# Designing a nanobody against an anti-sigma factor antagonist

The target is an anti-sigma factor antagonist from Paracoccaceae, possibly a single domain of it: MEFDINASDGATIITVQAARIDAAVAIRFKDLMQEATDGLDGRIILDLTQVDFIDSSGLGAIVASMKQLQPGQKLELASLNTNVDKVFRLTRMDTVFPIHNDIRTAVSSHAG

The starting nanobody, numbered sequentially rather than by an antibody scheme, is: EVQLVESGGGLVQAGGSLRLSCVASGITGYILLMAWYRQPPGNERDWVATILGDDTFYADSVKGRFTVSRDNAKNTLYLQMNSLEPEDTATYYCWDQDHQIWGQGTLVTVSS

All structures and binding effects here are computed, so they are plausible estimates and not measurements.

## Design 1

What does p.Asp55Glu, in CDR2, do to the starting nanobody?

Prediction: It destabilizes the complex. The binder's Asp55 forms a salt bridge with the target's Lys67. Glutamate keeps the charge and adds one carbon, yet the variant cannot be placed reliably on the target, so no contacts explain the loss.

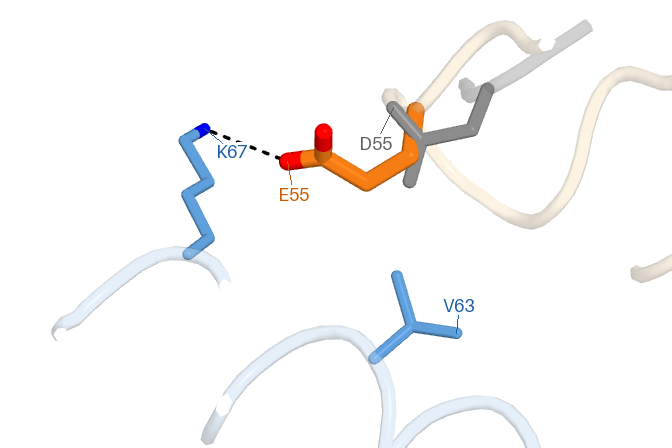
The p.Asp55Glu site by the target's Val63 and Lys67, with the old side chain gray, the new one orange and target residues blue. Only one of the repeated predictions is pictured each time, with dashes for its possible hydrogen bonds; only those that persist from model to model count as bonds in the text.

## Design 2

How does the starting nanobody respond to p.Leu52Thr, also in CDR2?

Prediction: The effect is strongly negative. Leu52 rests on the target's helical Leu59, Gly60 and Val63. The variant's binding mode is uncertain, but the shorter, more polar threonine probably covers this greasy patch poorly.

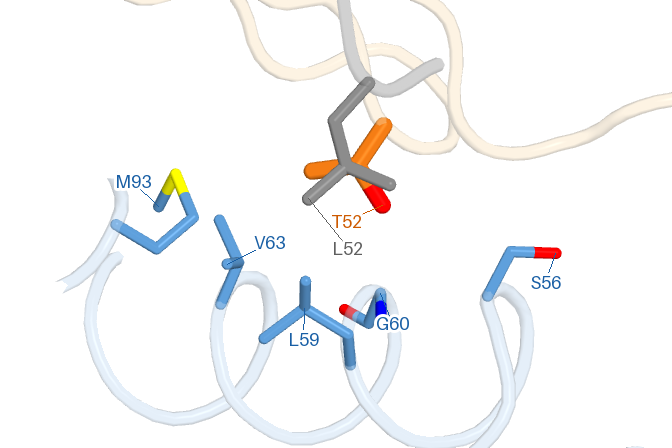
The p.Leu52Thr site with the target's Leu59, Gly60 and Val63.

## Design 3

What follows from p.Gln97Phe in CDR3?

Prediction: The mutation stabilizes the complex. Glutamine touches only the target's Thr91, whereas phenylalanine also reaches its Asp55, Ser56 and Val87, and the binder's Trp95 gains contact with the target's Leu90. Burying more nonpolar surface is the likely benefit. This design becomes the running best.

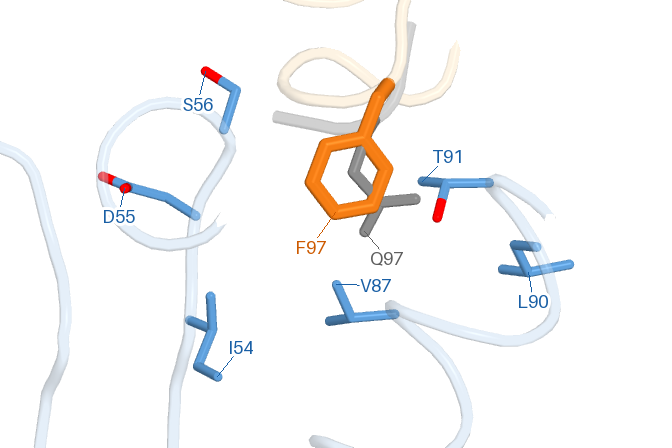
The p.Gln97Phe site among the target's Asp55, Ser56, Val87 and Thr91.

## Design 4

Does p.Gly29Glu, in CDR1, change how the running best fares?

Prediction: The effect is essentially neutral. Neither glycine nor glutamate makes lasting contact with the target, so the added charge seems to have no partner. The mutation is not kept.

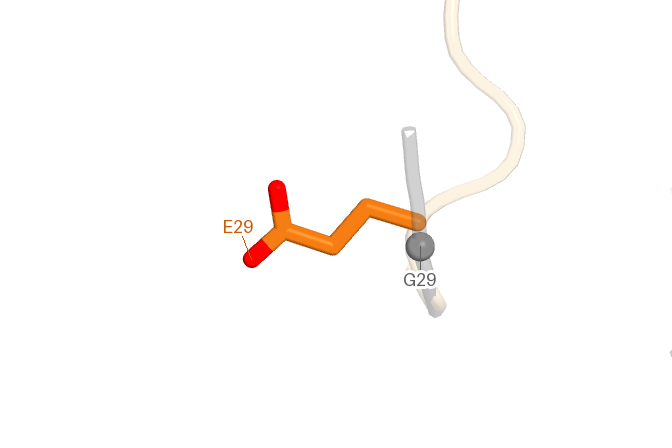
The p.Gly29Glu site, with no target residue near enough to draw.

## Design 5

What happens with p.Leu33Ser, further along CDR1?

Prediction: The complex is destabilized. Leucine spans the target's Ser56 and Thr91, while the small, polar serine reaches only Ser56. The binder's Leu32 also slips off Ser56, and a new contact between its Thr50 and the target's Met93 apparently cannot compensate. Leu33 stays.

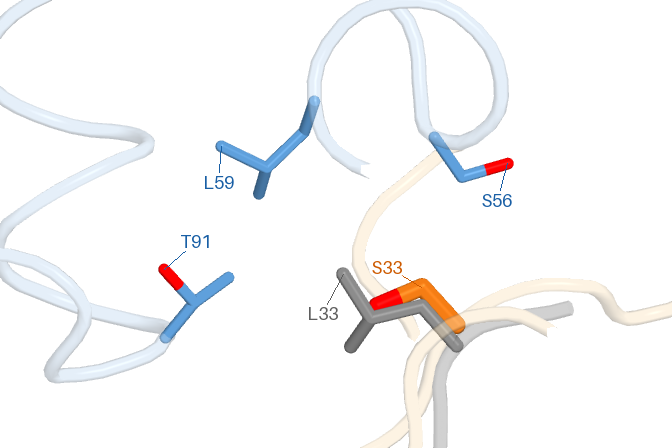
The p.Leu33Ser site beside the target's Ser56, Leu59 and Thr91.

## Design 6

How does CDR2 respond to p.Leu52Glu/p.Phe57Ala?

Prediction: The pair greatly destabilizes the complex, and no dependable binding mode emerges. Leu52 covers the target's Leu59, Gly60 and Val63, and Phe57 its Met93 and Val96. A charge at one nonpolar site and a lost ring at the other could each be costly, but their shares cannot be separated. Neither is kept.

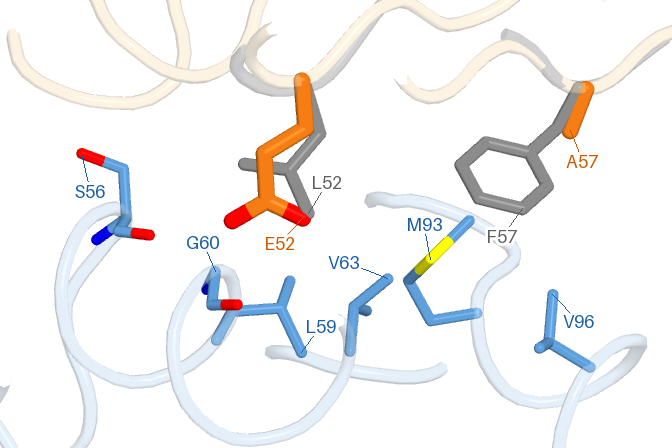
The p.Leu52Glu/p.Phe57Ala variant, overlaid on the earlier design's pose, near the target's Leu59, Val63, Met93 and Val96.

## Design 7

What is the effect of p.Phe57Tyr/p.Phe97Met on the running best?

Prediction: It is positive. Tyrosine adds a hydroxyl and keeps the ring's contacts with the target's Met93 and Val96. The flexible methionine retains the target's Asp55, Ser56 and Val87 but trades Thr91 for Leu59, and the binder's Leu33 leaves Ser56. These shifts do not reveal which mutation helps. Both carry forward.

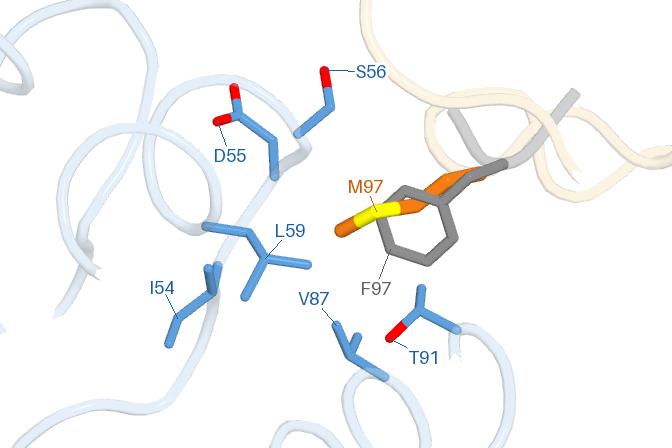
The p.Phe97Met site with the target's Asp55, Ser56, Leu59, Val87 and Thr91.

## Design 8

What does p.Asp55Phe do in CDR2?

Prediction: It stabilizes the complex. The salt bridge to the target's Lys67 gives way to a ring lying against Val63, Met66, Lys67 and Val96. The binder's Tyr57 now touches the target's Thr91 and Arg92 and hydrogen-bonds to the Thr91 backbone, although Leu32 loses the target's Ser57. Hydrophobic burial and a better-seated tyrosine seem to outweigh the ion pair. This is the new running best.

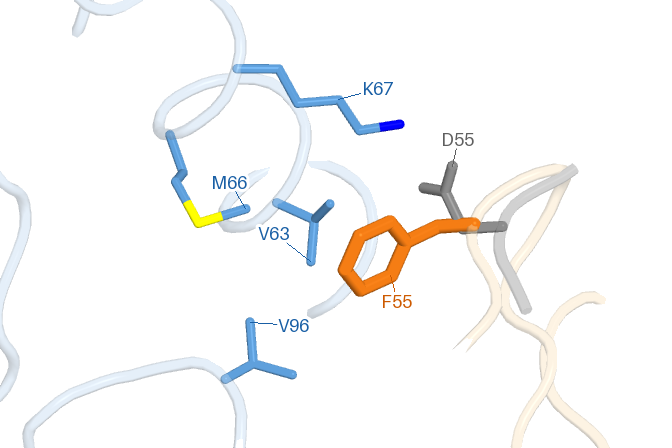
The p.Asp55Phe site facing the target's Val63, Met66, Lys67 and Val96.

## Design 9

How does p.Met97Leu compare with the running best?

Prediction: The effect is positive. Methionine here touches the target's Asp55, Ser56, Leu59, Val87 and Thr91, while leucine keeps only Ser56, Val87 and Thr91. The contacts alone do not explain the gain; perhaps the less flexible leucine gives up less freedom on binding. Leu97 carries forward.

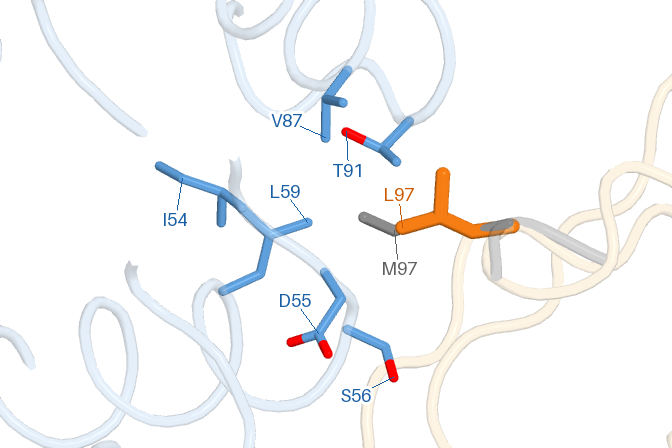
The p.Met97Leu site among the target's Ser56, Leu59, Val87 and Thr91.

## Design 10

What results from p.Leu32Phe/p.Leu97Met, in CDR1 and CDR3?

Prediction: Together they destabilize the complex. Phenylalanine extends position 32 from the target's Ser56 to Ser57 and Gly60, and methionine regains the target's Asp55 and Leu59 while losing Thr91. Since p.Leu97Met undoes the preceding gain, it may account for the loss, leaving the effect of Phe32 unknown. Both leucines stay.

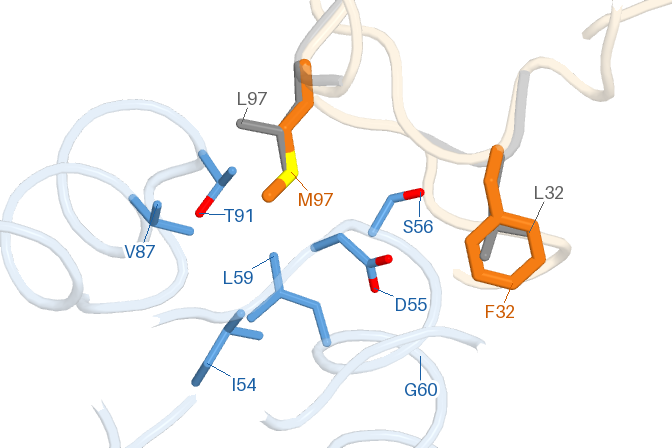
The p.Leu32Phe/p.Leu97Met sites with the target's Asp55, Ser56, Leu59, Gly60, Val87 and Thr91.

## Design 11

What does p.Trp95Ser do at the start of CDR3?

Prediction: It severely destabilizes the complex. Tryptophan lies against the target's Leu90 and Thr91, and serine holds neither. The binder's Leu97 loses the target's Ser56 and Val87, and Leu52 loses Val63, although Leu33 and Leu52 gain Ser56. The large ring probably supports its neighbors as well as touching the target, and it remains.

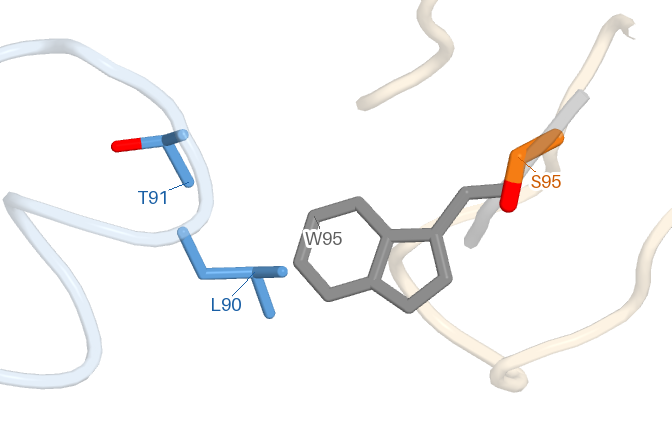
The p.Trp95Ser site next to the target's Leu90 and Thr91.

## Design 12

How does the running best fare with p.Tyr57Arg?

Prediction: The effect is negative. Tyrosine hydrogen-bonds to the backbone of the target's Thr91 and contacts Thr91, Arg92, Met93 and Val96. Arginine keeps only Val96, while hydrogen-bonding to Thr95, and the binder's Phe55 picks up Met93. These gains seem only a partial substitute, so Tyr57 stays.

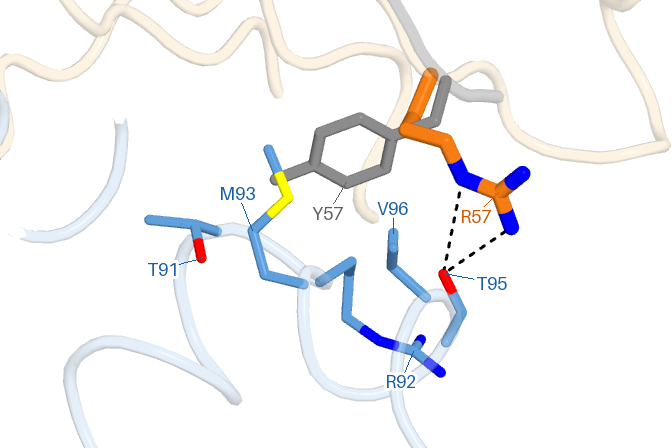
The p.Tyr57Arg site with the target's Thr91, Arg92, Met93, Thr95 and Val96.

## Design 13

And what about p.Tyr57Phe?

Prediction: The complex is strongly destabilized. Without the hydroxyl, the ring loses the hydrogen bond and its contacts with the target's Thr91 and Arg92, resting on Val63, Met93 and Val96. The binder's Phe55 shifts from the target's Met66 and Val96 to Ala64 and Lys67, while Leu32 gains Ser57. The hydroxyl appears to position both rings, and Tyr57 is retained.

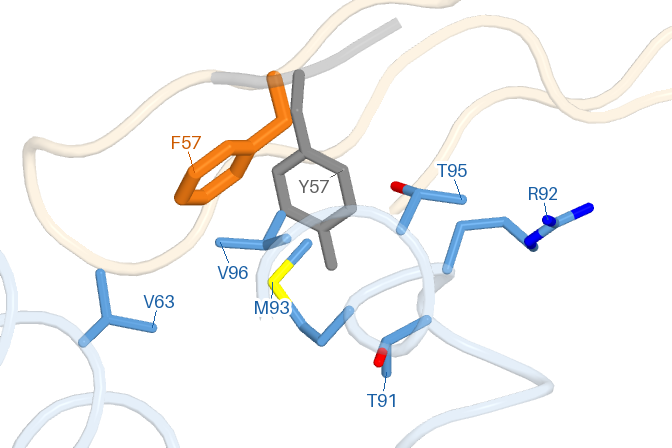
The p.Tyr57Phe site near the target's Val63, Thr91, Arg92, Met93 and Val96.

## Design 14

What is the effect of p.Leu32Asp/p.Leu52Gly?

Prediction: It is strongly negative. Aspartate still touches the target's Ser56, but glycine leaves Leu59, Gly60 and Val63 behind. The binder's Phe55 loses Met66 and Val96, and Tyr57 its hydrogen bond. Leu33 gains the target's Ser56 and Leu59, and the binder's Asp54 backbone bonds to Lys67. The gap at position 52 is the likelier cause, though neither mutation is tested alone. Both are dropped.

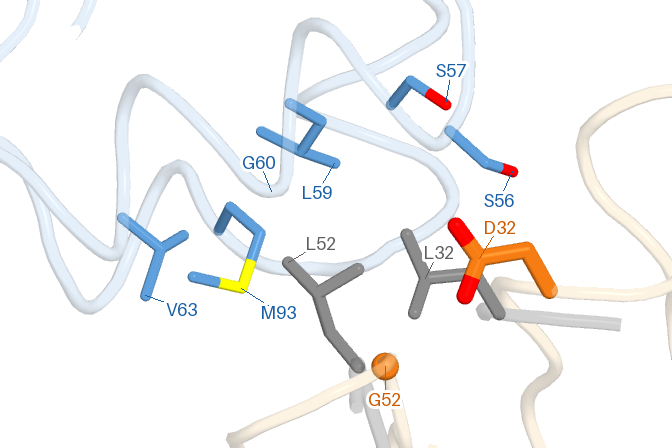
The p.Leu32Asp/p.Leu52Gly sites along the target's Ser56, Ser57, Leu59, Gly60 and Val63.

## Design 15

How does p.Tyr57Phe/p.Leu97Met compare with the running best?

Prediction: The pair markedly destabilizes the complex. Methionine adds the target's Asp55 and Leu59 to leucine's contacts. Phenylalanine again lacks the bond to the target's Thr91, and the binder's Phe55 again slides off Met66 and Val96. Because p.Tyr57Phe alone is very costly, it probably drives most of the loss. Neither is adopted.

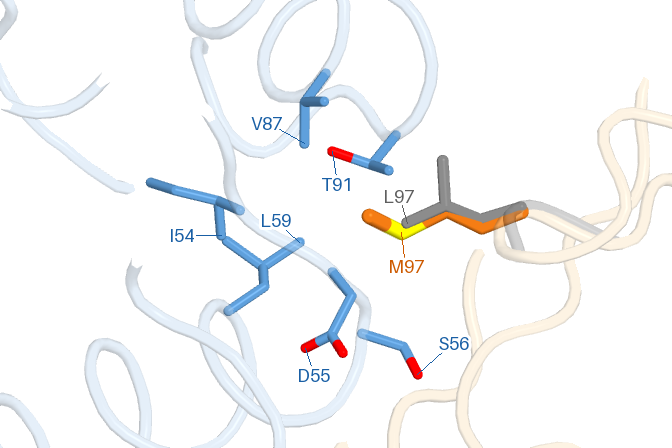
The p.Leu97Met site with the target's Asp55, Ser56, Leu59, Val87 and Thr91.

## Design 16

What happens with p.Phe55Ile?

Prediction: The effect is negative. Phenylalanine covers the target's Val63, Met66 and Val96, whereas isoleucine meets only Val63 and Lys67, and the binder's Leu52 loses Val63. Being hydrophobic seems insufficient without the ring's reach, so Phe55 stays.

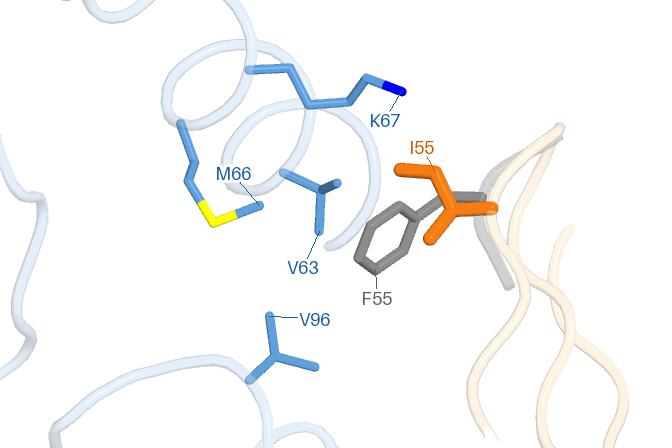
The p.Phe55Ile site by the target's Val63, Met66, Lys67 and Val96.

## Design 17

What does p.Leu52Ser do to the running best?

Prediction: It destabilizes the complex. Leucine sits firmly on the target's Leu59, Gly60 and Val63, while serine only grazes these and Met93. The binder's Leu33 gains the target's Leu59, and Leu32 gains Ser57, perhaps cushioning the loss. The patch again appears to favor nonpolar bulk, and Leu52 remains.

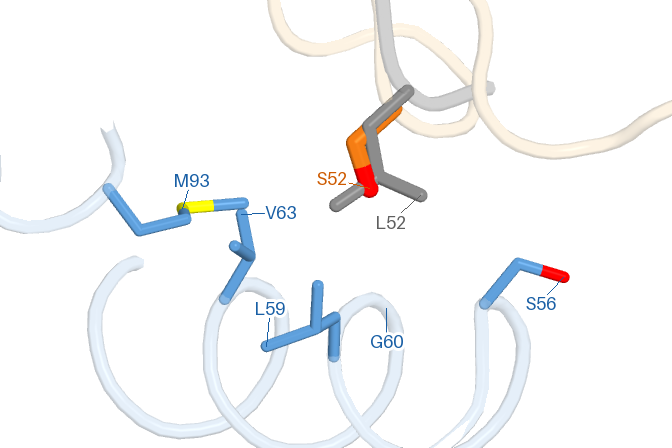
The p.Leu52Ser site with the target's Leu59, Gly60, Val63 and Met93.

## Design 18

What follows from p.Phe55Ser?

Prediction: The effect is strongly negative. Serine hydrogen-bonds to the target's Lys67 but gives up Val63, Met66 and Val96. The binder's Leu52 also loses Val63, and Tyr57 loses both its bond and its packing with Thr91. This suggests that the two CDR2 rings support each other. Phe55 is kept.

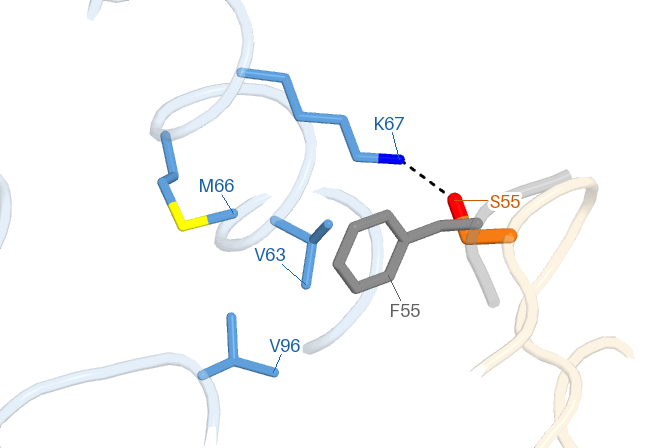
The p.Phe55Ser site facing the target's Val63, Met66, Lys67 and Val96.

## What this target wants

The overall best is design 9, which differs from the start by p.Asp55Phe/p.Phe57Tyr/p.Gln97Leu and is predicted, with a confidently modelled interface, to form a far more stable complex: EVQLVESGGGLVQAGGSLRLSCVASGITGYILLMAWYRQPPGNERDWVATILGDFTYYADSVKGRFTVSRDNAKNTLYLQMNSLEPEDTATYYCWDLDHQIWGQGTLVTVSS

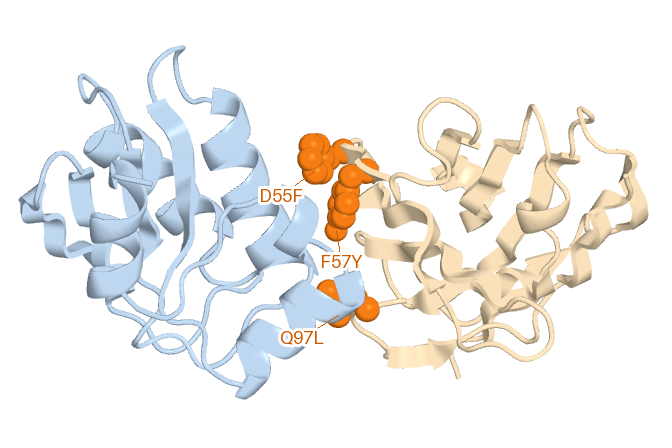
The final complex, with the target pale blue, the binder pale orange and side chains that differ from the start as orange spheres.

The predictions favor hydrophobic cover for the target's helical surface. In CDR2, that means leucine at position 52 over the target's Leu59, Gly60 and Val63, and phenylalanine at 55 over its Val63, Met66 and Val96. Position 57 favors tyrosine, whose ring covers the target's Met93 and Val96 while it hydrogen-bonds to the Thr91 backbone. Around the target's Val87, Leu90 and Thr91, the preferred binder residues are Leu33, the bulky Trp95 and Leu97.

Polar contacts, untested by mutation, complete the modelled interface. The binder's Tyr37, Thr50 and Asp98 hydrogen-bond to the backbones of the target's Leu90, Thr91 and Ser56, respectively, and the binder's Asp54 forms a salt bridge with the target's Lys67.

The predictions argue against small or polar side chains at binder positions 33, 52, 55 and 95, and against removing the hydroxyl of Tyr57 once Phe55 is in place. They also warn against judging by the breadth of contact alone, since Leu97 is favored over a methionine that touches more of the target.